User: The target is a cutinase from Verticillium, and the starting design is a 69-residue minibinder.

Target: MRIFVLLATATLALARSPSLTPRAVETGEFDAESLARLETLNQVNVSDPAIAASIVSNELTLGGCRDVIFVFARGTSEQGNMGTLVGPPLSGGLKSIYGDSRVATEGVNYAAIPAPNFLPGGTDGPSIAAMSSILLGAAMNCPASKVVVGGYSQGAAVAHRSIESLPPVAKNQIVGVLTVGDTQKTQDGSRIFNFPPDRVSFLCNPGDVICDGQLVVLAPHLDYTRRAGEGVGFLASKIGIL

Starting design: MIQAEDMTDEQINKFWDKLLEFYGIYIEDNPDPMGAGPPSKEEFLSFFTEEEYEIYKQLNEMFKGTRKR

In silico complex, binder last:
Amino acid sequence: MRIFVLLATATLALARSPSLTPRAVETGEFDAESLARLETLNQVNVSDPAIAASIVSNELTLGGCRDVIFVFARGTSEQGNMGTLVGPPLSGGLKSIYGDSRVATEGVNYAAIPAPNFLPGGTDGPSIAAMSSILLGAAMNCPASKVVVGGYSQGAAVAHRSIESLPPVAKNQIVGVLTVGDTQKTQDGSRIFNFPPDRVSFLCNPGDVICDGQLVVLAPHLDYTRRAGEGVGFLASKIGIL
Amino acid sequence: MIQAEDMTDEQINKFWDKLLEFYGIYIEDNPDPMGAGPPSKEEFLSFFTEEEYEIYKQLNEMFKGTRKR
Repeated sequence: MRIFVLLATATLALARSPSLTPRAVETGEFDAESLARLETLNQVNVSDPAIAASIVSNELTLGGCRDVIFVFARGTSEQGNMGTLVGPPLSGGLKSIYGDSRVATEGVNYAAIPAPNFLPGGTDGPSIAAMSSILLGAAMNCPASKVVVGGYSQGAAVAHRSIESLPPVAKNQIVGVLTVGDTQKTQDGSRIFNFPPDRVSFLCNPGDVICDGQLVVLAPHLDYTRRAGEGVGFLASKIGIL
Repeated sequence: MIQAEDMTDEQINKFWDKLLEFYGIYIEDNPDPMGAGPPSKEEFLSFFTEEEYEIYKQLNEMFKGTRKR
């Protein structure tokens, strides 16, 4: 497989700045070419209209409560608010089990830029607030719904930081959390602070050293789409029969 | 030489782009995901200067040592 791997899609027009090293490779932007390389590695085609539609989801905010609310934070530089690698297949899997009308999928609108990965906790305040707002809103407006949370890469850090500080009413409503390629798994001791460990699953490929706290993006970090069924299975086991 | 802790977000984001570029090349040269581990120092220095490799090491320590606020 011949792929230049860029874990990035720019949702904003970022100004190009000089590279620290003069490399002849012409990519340095979060753009469609970089995403196409990543998606070829993971067998996802961004040009497919069904995939493009699934990279953005605001079904809770726009459509109100459903029996299941799935809140998802995408990885650094992924497109939309669901990304391409993990969010859409998890959402689709849950809807396959429970029905489209019974699952409201909400992507977290956070910047998903690289620098916050290096802050204490692995993400920044605005990103944490974006997910916390959704989870608090679900508790206030949809108390009968079951909430499940997902996060990929930096999105896993967003999930860790948001959930650990929730008030009990919102925290107790979260029946399952799935993190994937989790940037904070090792740093937090393979748990989410202040949250029941039996409600959490960490999906980490062998060789994905991001899960071990190493700043190296290897092929296993980009190869989670094929394991979406495992993640859906865990979340469904926590949701149960509706 | 700039220290990673003194880098602006913009500088970190640009350096991250260069890291991803390198990792893309490394993955292409080592296509078996079970056969390759992380790049060696020598492999980093085939793409990065010594100063840039030092920045990478500092960023790696920051990444590994990130703490909850």

How does the binder sit?

Expert: Every structure and outcome here is a computed prediction, not a measurement. Binder helices 1 and 3 cover two largely hydrophobic target patches, Pro114 to Phe118 and Leu215 to Ala219. The binder's Trp16 and Phe63 each reach both, while its Tyr23 and Asn60 hydrogen bond to the backbone of target Leu215. Its tail lies by target Pro120 and Gln184. This design is the first template, the running best against which each trial is compared.

User: What does binder Tyr56 to Lys do?

Expert: Predicted binding is much weaker. The helix 3 tyrosine rests against target Leu215, whereas the variant has no reliable placement. A charged side chain probably suits that greasy neighbour poorly.

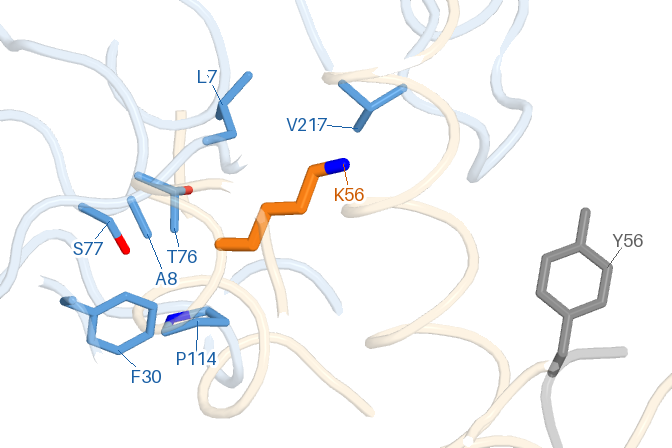
Tyr56 to Lys on the template's pose, with the old side chain gray, the new one orange and target residues, including Pro114 and Val217, blue. The close-ups each come from a single predicted structure, whose polar contacts are dashed; some don't hold up in repeat predictions, and the text doesn't count them.

User: And Tyr56 to Phe, Arg67 to Lys and Arg69 to Gln together?

Expert: They are predicted to be highly damaging. In the template, these positions respectively touch target Leu215, graze Gly121 and meet Pro120. The variant cannot be placed confidently, and no single mutation can be blamed.

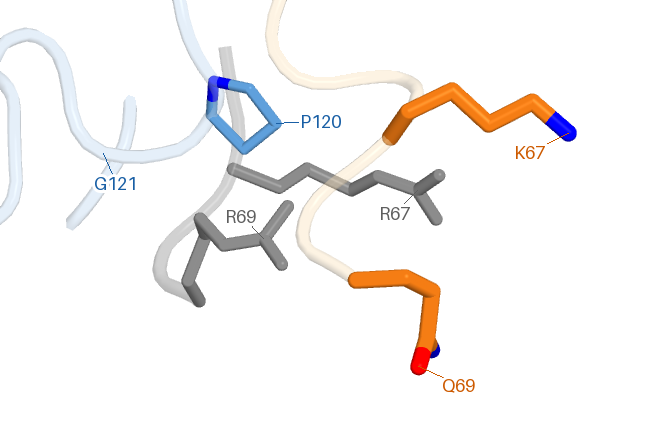
Arg67 to Lys and Arg69 to Gln on the template's pose, with target Pro120 and Gly121.

User: What about Glu52 to Tyr, in helix 3?

Expert: Predicted affinity is far lower, with no dependable bound arrangement. Glu52 has no steady target contact, so the contacts do not explain this.

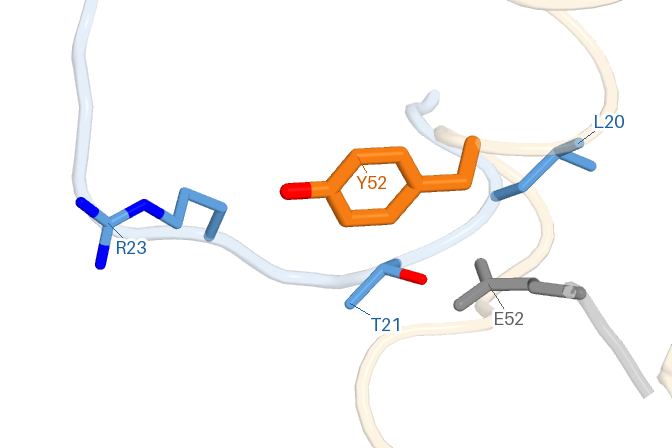
Glu52 to Tyr on the template's pose, with target Leu20, Thr21 and Arg23.

User: How do Tyr26 to Phe, Phe63 to Glu and Arg67 to His fare?

Expert: Predicted binding is greatly reduced, and the placement is uncertain. In the template, Tyr26 touches target Leu218, Arg67 brushes Gly121, and Phe63 nestles among Phe118, Ile210 and Leu215. Putting a charge in that hydrophobic site is a plausible cause, though this trial does not isolate it.

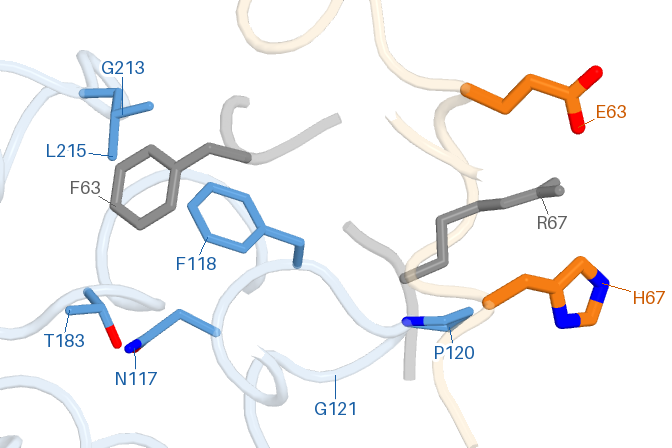
Phe63 to Glu and Arg67 to His on the template's pose, with target Phe118, Gly121 and Leu215.

User: And Ile25 to Glu, Tyr56 to Lys and Thr66 to Ser?

Expert: The set is predicted to destabilize the complex severely, leaving no trustworthy pose. Beforehand, Ile25 meets target Arg23, Tyr56 meets Leu215, and Thr66 touches Phe118 and hydrogen bonds to Gln184. Lys56 fares badly alone and may be enough to explain the loss.

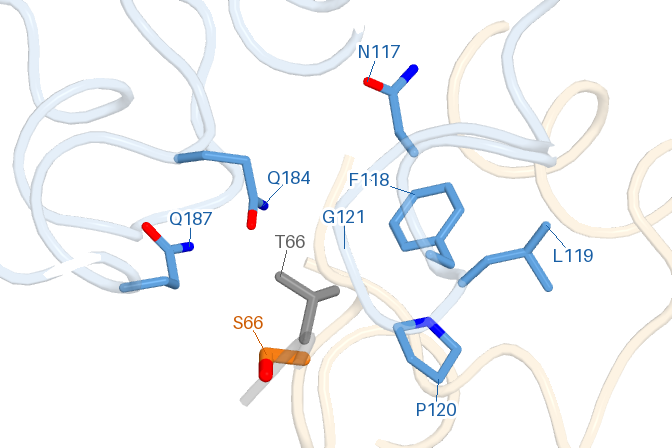
Thr66 to Ser on the template's pose, with target Phe118 and Gln184.

User: What happens with Arg69 to Tyr?

Expert: Predicted binding is far weaker. The terminal arginine lies against target Pro120, and the variant has no convincing placement. Tyrosine can also stack on proline, so that contact offers little explanation.

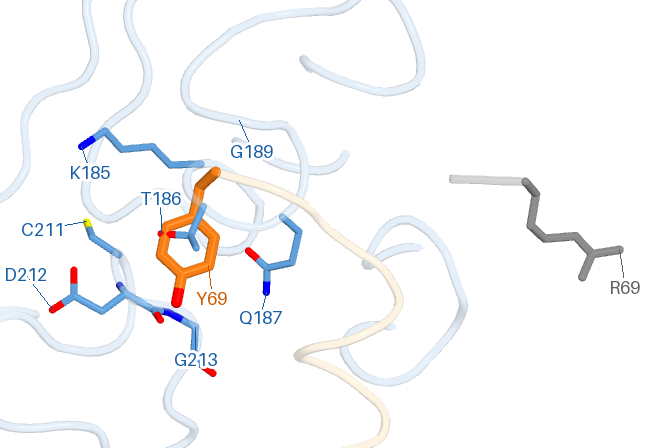
Arg69 to Tyr on the template's pose, with target Thr186, Gln187 and Gly213.

User: And Lys14 to Ser?

Expert: This is predicted to be very damaging. Lys14 has no lasting target contact, and the variant's pose is unreliable. Serine's lower helix propensity might weaken helix 1.

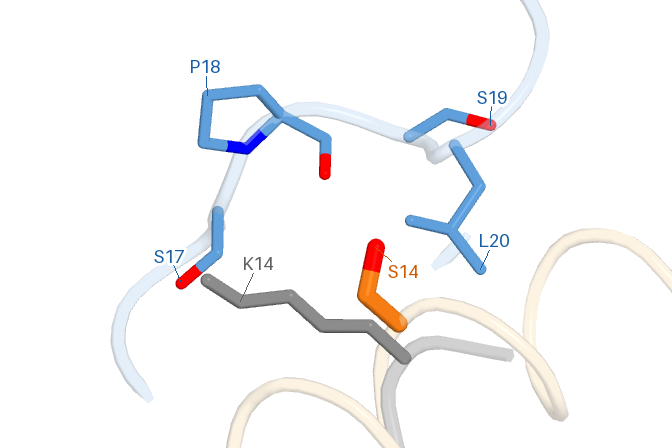
Lys14 to Ser on the template's pose, with target Ser17 through Leu20.

User: What about Asp17 to Pro?

Expert: Predicted affinity is much lower. Asp17 does not steadily engage the target, yet the variant has no clear placement. Proline lacks a backbone amide hydrogen and probably distorts helix 1 beside the binder's Trp16.

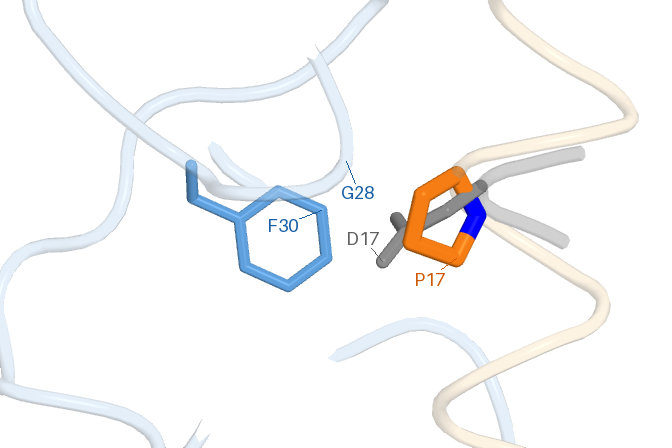
Asp17 to Pro on the template's pose, with target Gly28 and Phe30.

User: And Leu20 to Met?

Expert: Predicted binding is much stronger, and this variant becomes the template. In helix 1, Leu20 touches target Leu7 and Val217, while methionine keeps only Val217. The binder shifts, bringing its Trp16 against target Thr76 and Asn117, and its Tyr23 against Leu215. The flexible, unbranched side chain may let these aromatic neighbours settle more closely.

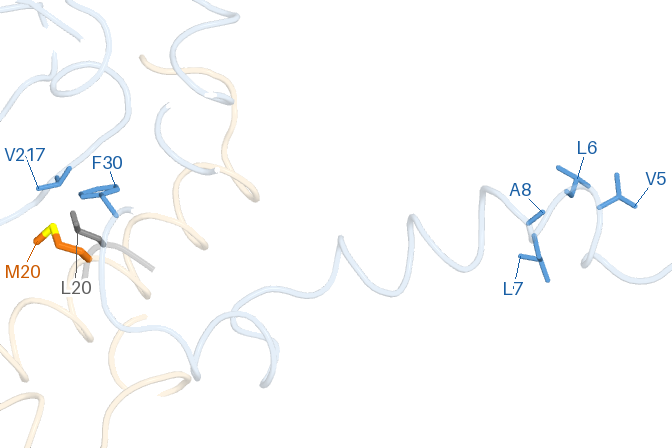
Leu20 to Met, with target Leu7 and Val217.

User: What does Lys18 to Gln do?

Expert: Predicted binding is sharply reduced, with no reliable pose. This helix 1 lysine has no regular target partner, so the contacts leave the result unexplained.

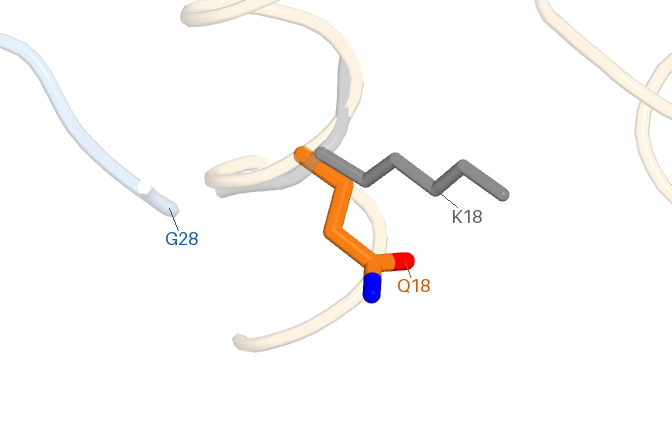
Lys18 to Gln on the template's pose, with target Gly28.

User: How about Asn30 to Gln?

Expert: It is predicted to be advantageous and joins Met20 in the template. Neither side chain at this loop position steadily touches the target, but the pose moves. Binder Met34 gains target Ala219, Pro220 and Asp223, while binder Thr66 loses Phe118 and Gln184. The benefit appears indirect, perhaps through repositioning of the loop.

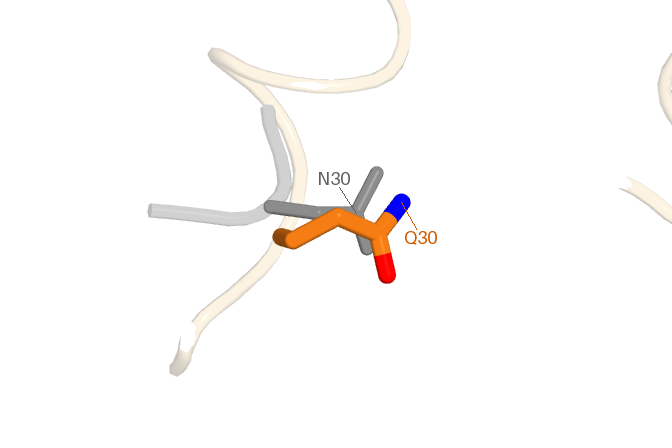
Asn30 to Gln, with no target residue close enough to draw.

User: And Tyr23 to Glu, Tyr56 to Phe and Gly65 to Asn?

Expert: Predicted affinity is lower, so the template stays. Both tyrosines hydrogen bond to the backbone of target Leu215 in the template, and both replacements lose that bond. Glu23 also leaves Leu215, but keeps Val216 and Val217 and bonds to the latter's backbone. Phe56 touches Leu215 and Val216, while position 65 remains without a steady partner.

As the binder shifts, its Thr66 gains target Leu119 through Gly121, but its Trp16 loses Asn117 and its Pro38 loses Val216. A charge beside the valines may contribute, though the effects cannot be separated.

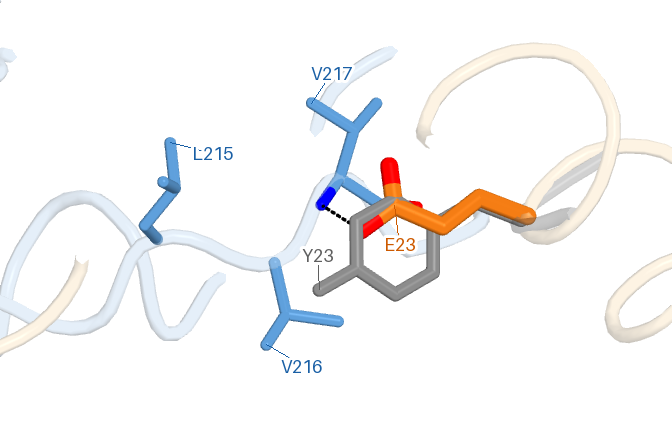
Tyr23 to Glu, with the template laid onto the new pose beside target Leu215, Val216 and Val217.

User: What about Gly37 to Phe?

Expert: Predicted binding is essentially unchanged, and the template keeps glycine. Although the pose moves, either loop residue only grazes target Leu218, so the added ring seems to find little to grip.

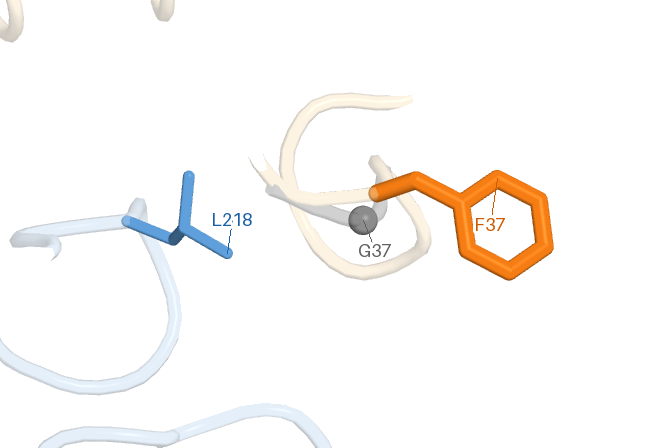
Gly37 to Phe, with target Leu218.

User: How do Tyr23 to Phe, Phe44 to Tyr and Arg67 to Gly fare?

Expert: Together they are predicted to stabilize the complex, and all enter the template. Phe23 gives up target Leu215, including the hydrogen bond, but stays on Val216 and Val217. Position 44 in helix 2, previously without steady contact, now brushes Val216. Where Arg67 leans on target Gln187, Gly67 hydrogen bonds to it through its own backbone.

In the shifted pose, binder Thr66 gains target Phe118, Leu119 and a backbone hydrogen bond with Gly121, and binder Arg69 no longer sits near the like charge of target Arg161. A more pliable tail may help, but no mutation earns the credit alone.

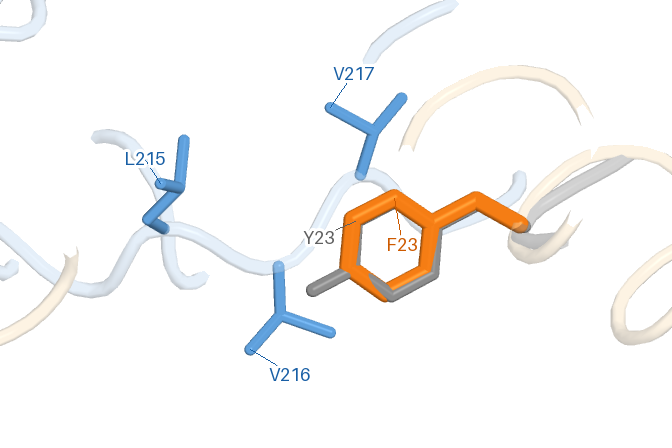
Tyr23 to Phe, with target Leu215, Val216 and Val217.

User: And Phe63 to Gln?

Expert: Predicted binding is weaker. Glutamine keeps target Phe118 and Leu215 and hydrogen bonds to Gln187 and the Gly213 backbone, but lacks the ring's contacts with Asn117, Thr183, Ile210 and Gln214. The binder moves, and its Trp16, Leu19 and Tyr56 lose their packing against Leu215. Polar bonds apparently cannot replace a ring that fills this site.

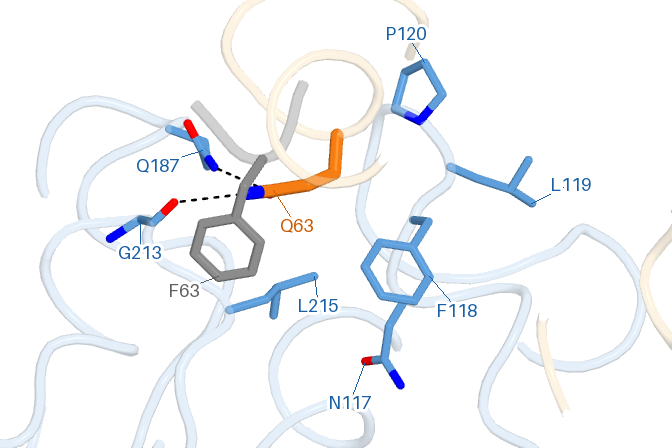
Phe63 to Gln, with target Phe118, Gln187, Gly213 and Leu215.

User: What does Phe23 to Leu do?

Expert: It is predicted to be damaging. Leucine still touches target Val216 and Val217, but the pose changes: binder Trp16 loses target Thr76 and Asn117, and binder Tyr56 loses its hydrogen bond to Leu215. The larger ring may hold helix 1 in a position that serves other contacts.

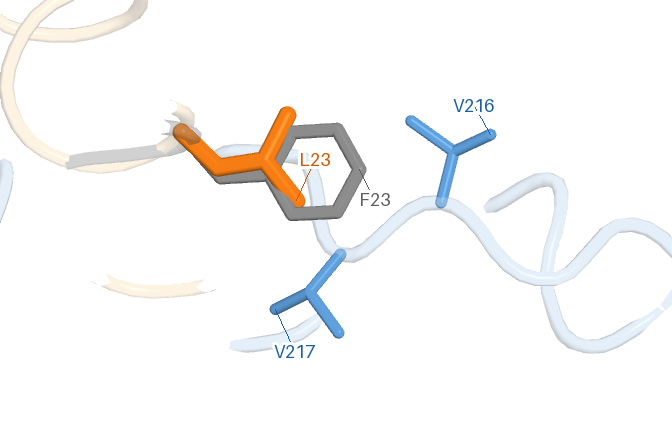
Phe23 to Leu, with the template laid onto the new pose beside target Val216 and Val217.

User: And Trp16 to Leu, Tyr44 to Gln and Asn60 to Gln?

Expert: Predicted binding is greatly reduced. Leu16 keeps target Pro114 and Phe118 but misses Thr76, Asn117 and Leu215. Gln44 loses the light touch on Val216. Gln60 lacks the asparagine's bond to the Leu215 backbone and merely skims Leu215 and Val216. With the shift, binder Phe63 loses target Asn117 and Ile210, and binder Thr66 loses Gly122. Both the smaller side chain at 16 and the missing bond could matter, but their shares are unknown.

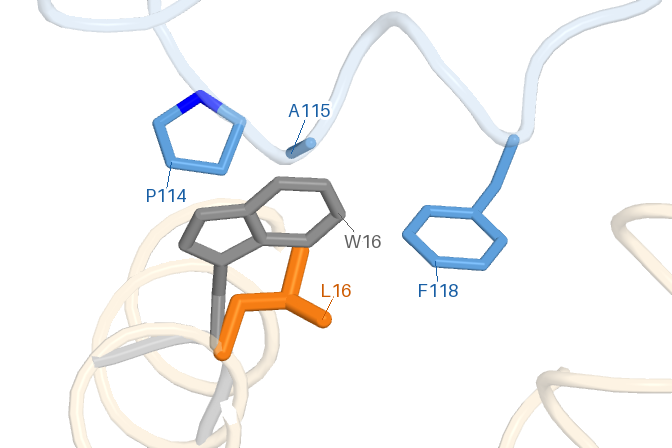
Trp16 to Leu, with the template laid onto the new pose beside target Pro114, Ala115 and Phe118.

User: Which design is best overall?

Expert: It is the template carrying Leu20 to Met, Tyr23 to Phe, Asn30 to Gln, Phe44 to Tyr and Arg67 to Gly. Its predicted binding is far stronger than the starting design's, and its interface is modelled with confidence.

Final design: MIQAEDMTDEQINKFWDKLMEFFGIYIEDQPDPMGAGPPSKEEYLSFFTEEEYEIYKQLNEMFKGTGKR

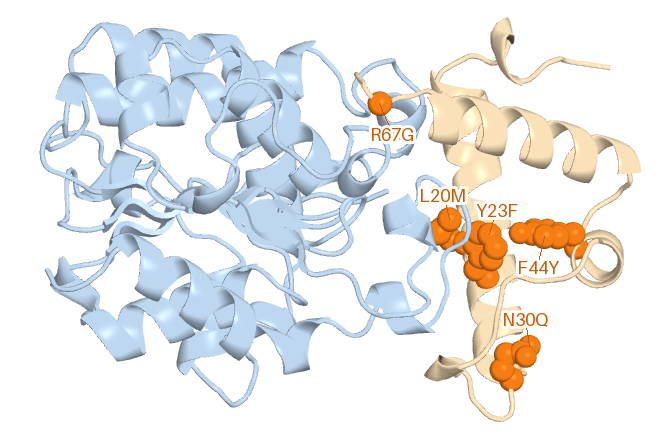
The final complex, with the target pale blue, the binder pale orange and side chains that differ from the start as orange spheres.

User: What does this target want from a binder?

Expert: The predictions favor large aromatics, binder Trp16 and Phe63, bridging target Phe118 and Leu215. Along target Val216 and Val217, they favor a ring at binder position 23 and, against Val217, a flexible methionine at 20. Binder Tyr56 and Asn60 supply hydrogen bonds to the Leu215 backbone. At the edges, hydrophobic Met34 covers target Ala219 and Pro220, while the small tail residues Thr66 and Gly67 hydrogen bond around target Gly121 and Gln187.

The predictions disfavor lysine at binder position 56, polar replacements at 63, leucine at 23, tyrosine at 69 and proline within helix 1. They also favor keeping the binder's Lys14, Lys18 and Glu52, since a residue without steady target contact is not necessarily free to change.